Q: The target is YxiS from Aneurinibacillus: MKEKKKVLEQKVTEIYKQDTNAMVLVFAQWCINHGLDPVSVYEEAYPEQTIPVELKSMLALTVPKEEAGDIALEMLMNVLLAFDNECLAAVVQQKAEAIKKR

The starting binder is a nanobody, numbered sequentially: EVQLLESGGGEVQPGGSLRLSCAASGFTDSYGFMSWYRQAPGKQREWVSTILGGLGTYYAESVKGRFTISRDNAKNTLYLQMSSLRAEDTAVYYCAKWATTPGGGRRRAALYWGQGTLVTVKP

A: All structures and outcomes here are computed predictions about the interface, not measurements.

Q: Does Y31K+G54D in the binder raise binding?

A: It doesn't; predicted binding falls sharply. Y31 in CDR1 originally rests against target Q18, and the backbone of G54 in CDR2 hydrogen-bonds to target D19. The variant has no reliable placement. Aspartate might repel D19 or distort the loop, but neither swap can be blamed alone. The starting design stays.

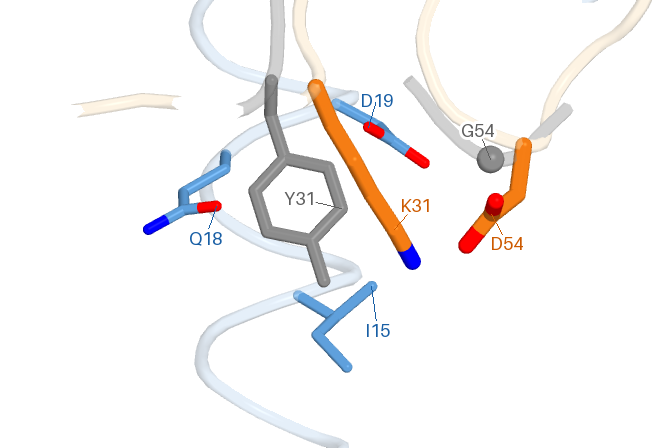
Y31K+G54D near target I15, Q18 and D19, with old side chains gray, new ones orange and target residues blue. In every panel, a dashed line is a polar contact in that particular model; the text goes by what most predictions agree on, which may be fewer bonds.

Q: Does G103R strengthen binding?

A: Yes, it strengthens predicted binding and becomes the running best. This CDR3 glycine has no stable partner, whereas arginine forms a salt bridge with target E67. Reaching that acid with a long, positive side chain probably explains the gain.

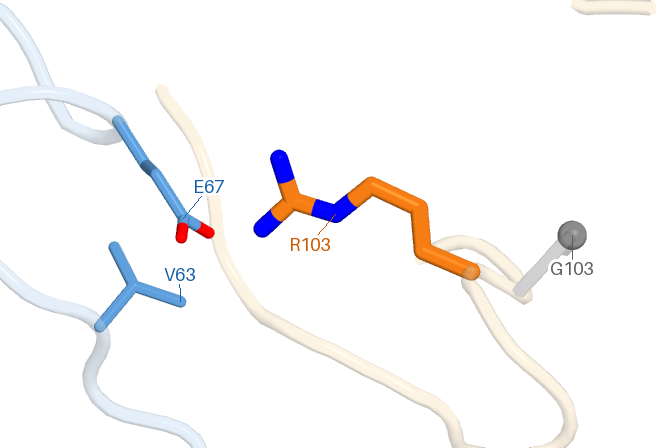
G103R with target V63 and E67.

Q: How does S30Y alter recognition of the target?

A: Predicted recognition is essentially unchanged, so serine stays. S30 in CDR1 lies against target Q18, which the larger tyrosine only grazes.

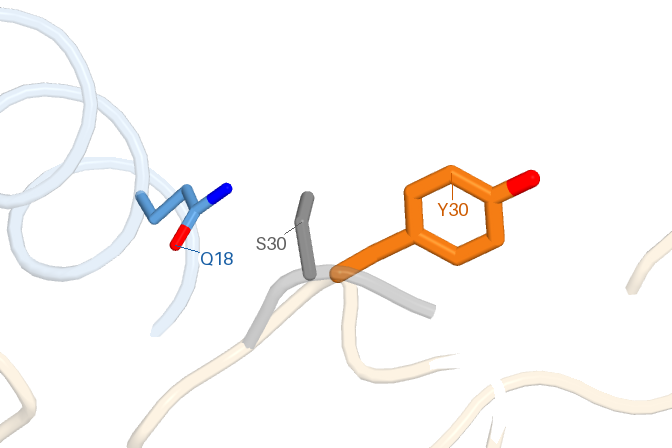
S30Y with target Q18.

Q: Characterise the effect of L52D on binding.

A: Favourable: modelled binding improves, and the swap is kept. Leucine in CDR2 contacts target D19 and F83. Aspartate loses F83 and stays against D19, bringing negative charges together. That would normally be costly, so the contacts don't explain the gain.

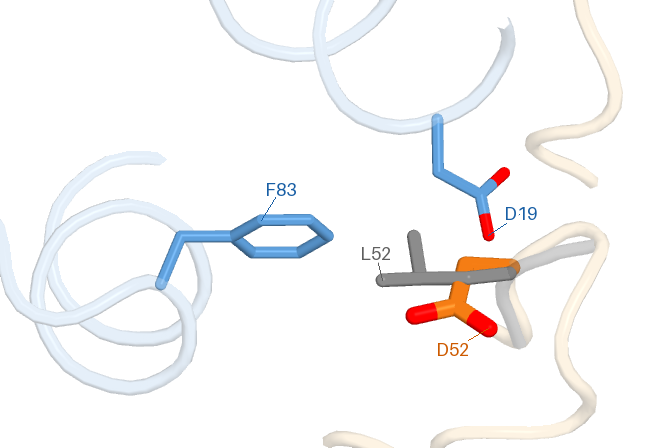
L52D with target D19 and F83.

Q: Does R107E weaken or strengthen the binder's grip?

A: Neither; the predicted grip hardly moves, and R107 stays. This CDR3 arginine skims target L61; glutamate skims target A60 and L61, while binder T100 loses L61. The position seems too peripheral for charge reversal to matter.

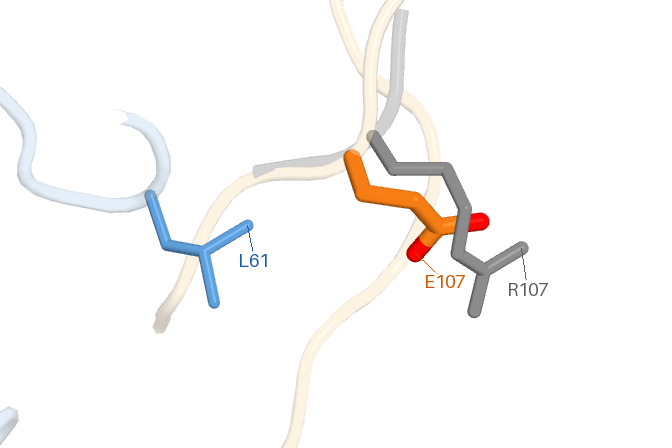
R107E with target L61.

Q: Say whether A109I raises binding.

A: It doesn't; computed binding is flat, so alanine remains. Both residues at this CDR3 position touch target L25 and hydrogen-bond backbone to backbone with target L61. Isoleucine trades packing against L61 for target V63, and binder W98 loses target Q29. The added bulk seems merely to redistribute contact.

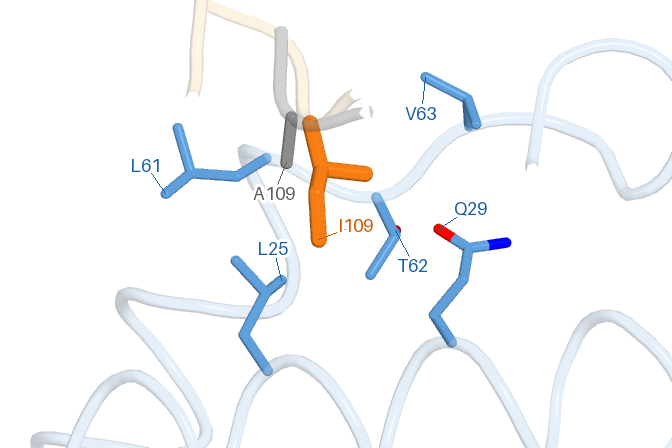
A109I with target L25, Q29, L61 and V63.

Q: Does Y31F strengthen binding?

A: No, predicted binding stays about the same, and tyrosine is retained. In the running best, Y31 lies against target N21, A22, M58 and L61. Phenylalanine keeps these and adds target L25, while binder T100 loses L61. The hydroxyl appears dispensable.

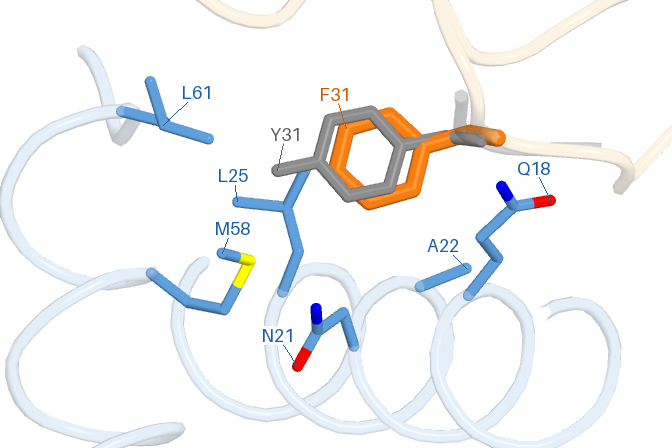
Y31F with target N21, A22, L25, M58 and L61.

Q: How does F33R+L111F alter recognition?

A: Predicted recognition worsens greatly, and both swaps are dropped. F33 in CDR1 nestles among target D19, A22, M23, V26 and V79, while L111 in CDR3 just brushes target A68 and D70. The variant cannot be placed with confidence. Putting a charge into F33's largely nonpolar site is a plausible cause, though this trial doesn't isolate it.

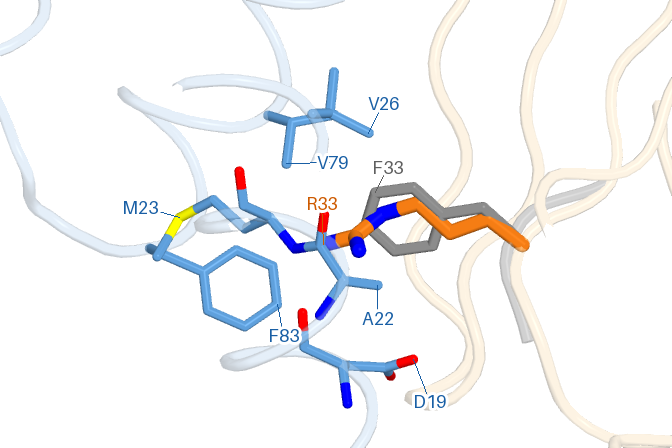
F33R laid onto the earlier design's pose, with target D19, A22, M23, V26 and V79.

Q: What is the effect of F33L?

A: Unfavourable: modelled binding suffers, so F33 stays. Of the broad patch under the ring, leucine reaches only target A22. Being hydrophobic is apparently not enough without the ring's size and shape.

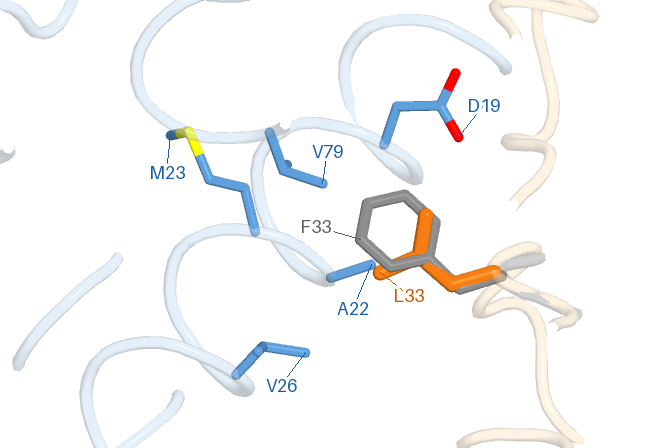
F33L with target D19, A22, M23, V26 and V79.

Q: Does D29I+Y58F weaken or strengthen the grip?

A: It weakens the predicted grip, and neither swap is kept. Position 29 in CDR1 makes no lasting contact either way, and both rings at 58 in CDR2 meet target N78, V79 and A82. Elsewhere, binder Y31 gains target Q18 and binder F33 loses target D19. These shifts don't reveal which swap is responsible.

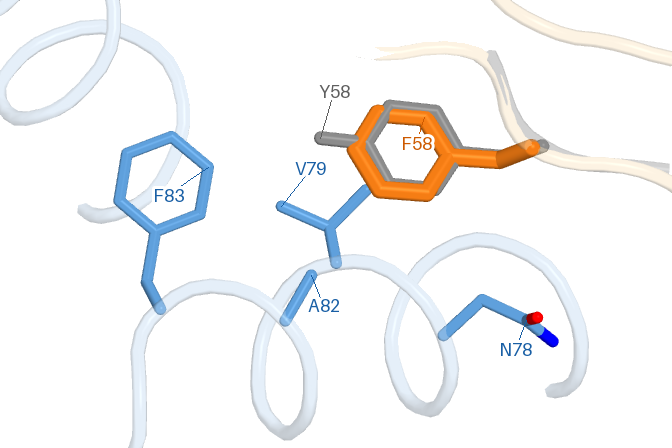
Y58F with target N78, V79, A82 and F83.

Q: Say whether D52I raises binding.

A: It doesn't; it lowers predicted binding greatly, so D52 stays. Isoleucine still touches target D19, without the charge conflict, and adds target V79. However, binder F33 loses target D19 and M23, and binder G54 loses its backbone hydrogen bond to D19. The branched side chain may push its neighbours out of position.

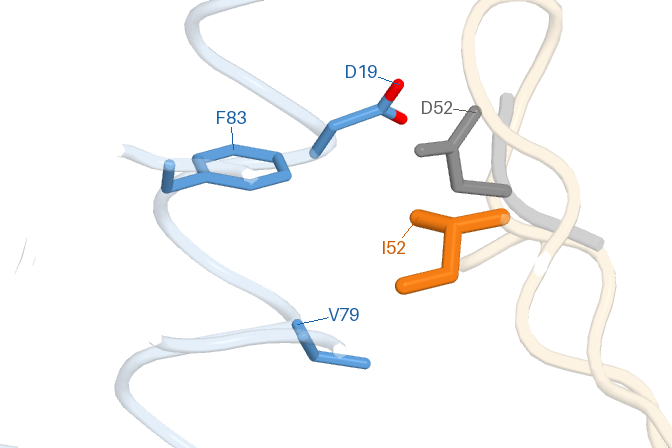
D52I with target D19, V79 and F83.

Q: Does D52K strengthen binding?

A: No, computed binding gets much weaker, and D52 again remains. Lysine replaces the acid beside target D19 and contacts both D19 and target F83, but no salt bridge appears. Since leucine, isoleucine and lysine all trail aspartate, small size may matter more here than complementary charge.

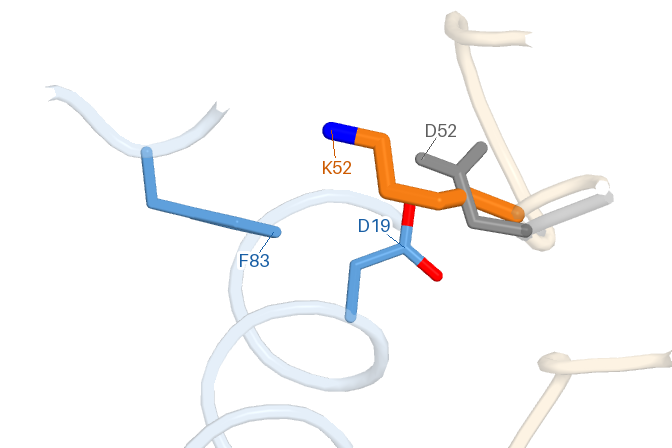
D52K with target D19 and F83.

Q: How does S30Y alter recognition on the current running best?

A: Predicted recognition is again about the same, and S30 stays. This time serine only grazes target Q18 and tyrosine settles against it. Closer contact with that glutamine seems to be worth little.

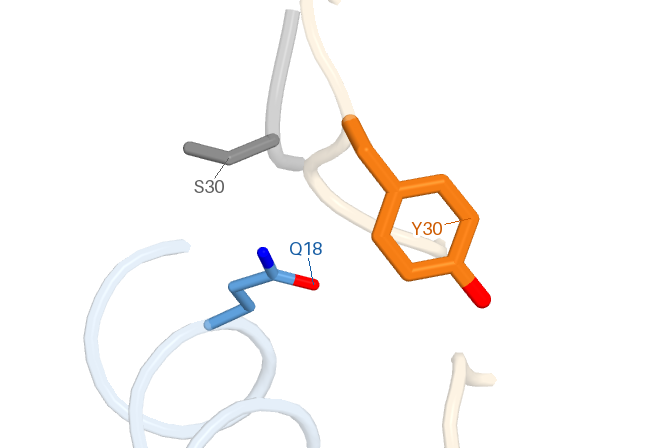
S30Y with target Q18.

Q: Characterise the effect of W98F+L111Y.

A: Favourable: predicted binding improves, and both CDR3 swaps join the running best. W98 contacts target V26, Q29 and I71; phenylalanine keeps those and adds target L25. At 111, tyrosine exchanges leucine's faint contact with target A68 and D70 for packing against I71. The rings may fit this mostly hydrophobic surface better, though the credit can't be divided.

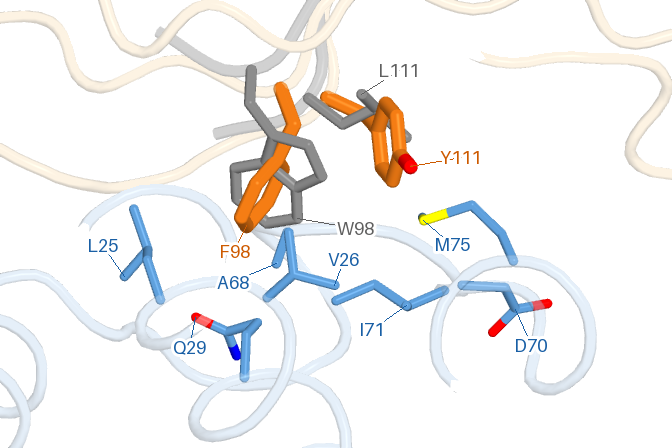
W98F+L111Y with target L25, V26, Q29, A68, D70 and I71.

Q: Does F33S weaken or strengthen the grip?

A: It weakens the predicted grip severely, so F33 is retained. With serine replacing the ring that spans target D19, A22, M23, V26 and V79, no dependable binding arrangement emerges. A small polar side chain probably leaves this site unfilled, consistent with the milder loss from leucine.

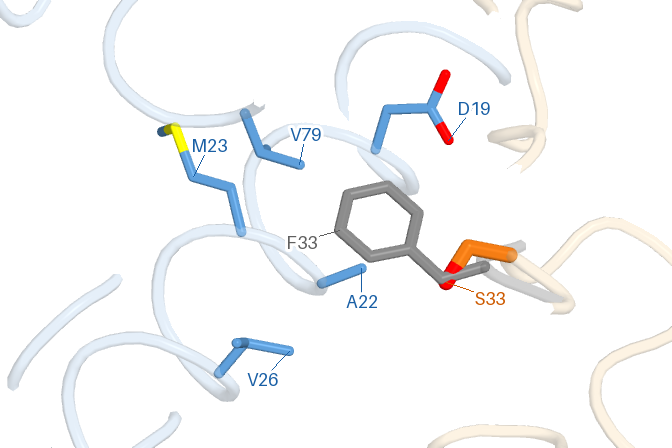
F33S laid onto the earlier design's pose, with target D19, A22, M23, V26 and V79.

Q: Say whether Y31E raises binding.

A: It doesn't; modelled binding is flat, and Y31 stays. Glutamate gives up tyrosine's contacts with target N21, A22, M58 and L61 and merely brushes target Q18. The contacts don't explain why this costs so little.

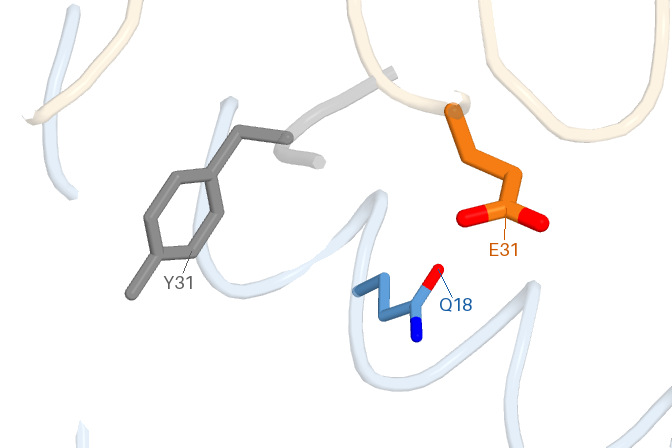
Y31E with target Q18, the old binder laid onto the new pose.

Q: Does T101G strengthen binding?

A: No, predicted binding stays about the same, so threonine remains. Neither residue at this CDR3 position engages the target consistently, which probably explains the indifference.

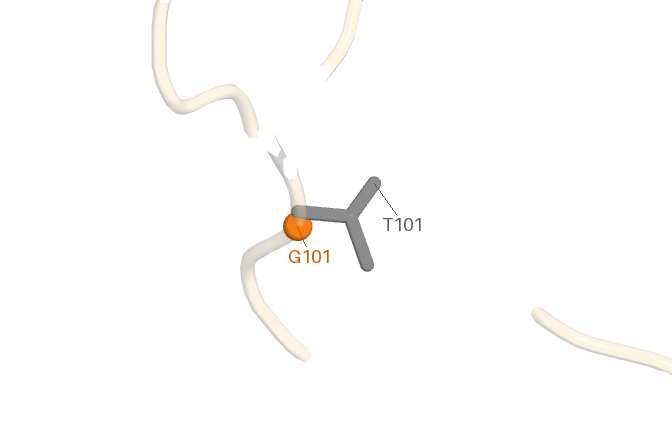
T101G, with no target residue near enough to draw.

Q: Which design is best overall?

A: The one carrying G103R+L52D+W98F+L111Y: EVQLLESGGGEVQPGGSLRLSCAASGFTDSYGFMSWYRQAPGKQREWVSTIDGGLGTYYAESVKGRFTISRDNAKNTLYLQMSSLRAEDTAVYYCAKFATTPRGGRRRAAYYWGQGTLVTVKP

It is predicted to bind far better than the start, with moderate confidence in the modelled interface.

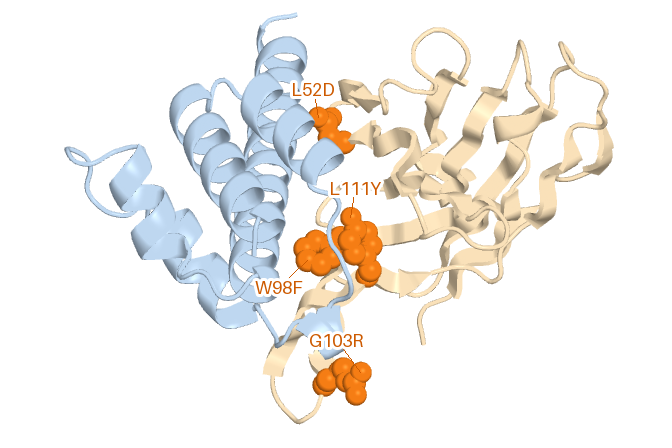
The final complex, with the target pale blue, the binder pale orange and side chains that differ from the start as orange spheres.

Q: What does this target want from a binder?

A: The predictions favour aromatic side chains over its largely nonpolar patches. Binder F33, against target A22, M23, V26 and V79, is the clearest case. F98 and Y111 are favoured as a pair around target I71. Binder Y58 and framework W47 cover the region around target N78, though Y58 is never changed alone and W47 is untested.

Backbone hydrogen bonds link binder G53 and G54 to target D19, binder E61 to target E74, and binder A109 to target L61. Arginine near target E67 is also favoured, although in the final model that salt bridge comes from binder R108 rather than R103. At binder position 52, aspartate fares best of those tried, despite the nearby acid.

The predictions argue against smaller or polar replacements for F33, and against leucine, isoleucine or lysine at 52. The pairs Y31K+G54D and D29I+Y58F are disfavoured too, while the single swaps tried at binder positions 30, 31, 101, 107 and 109 make little difference.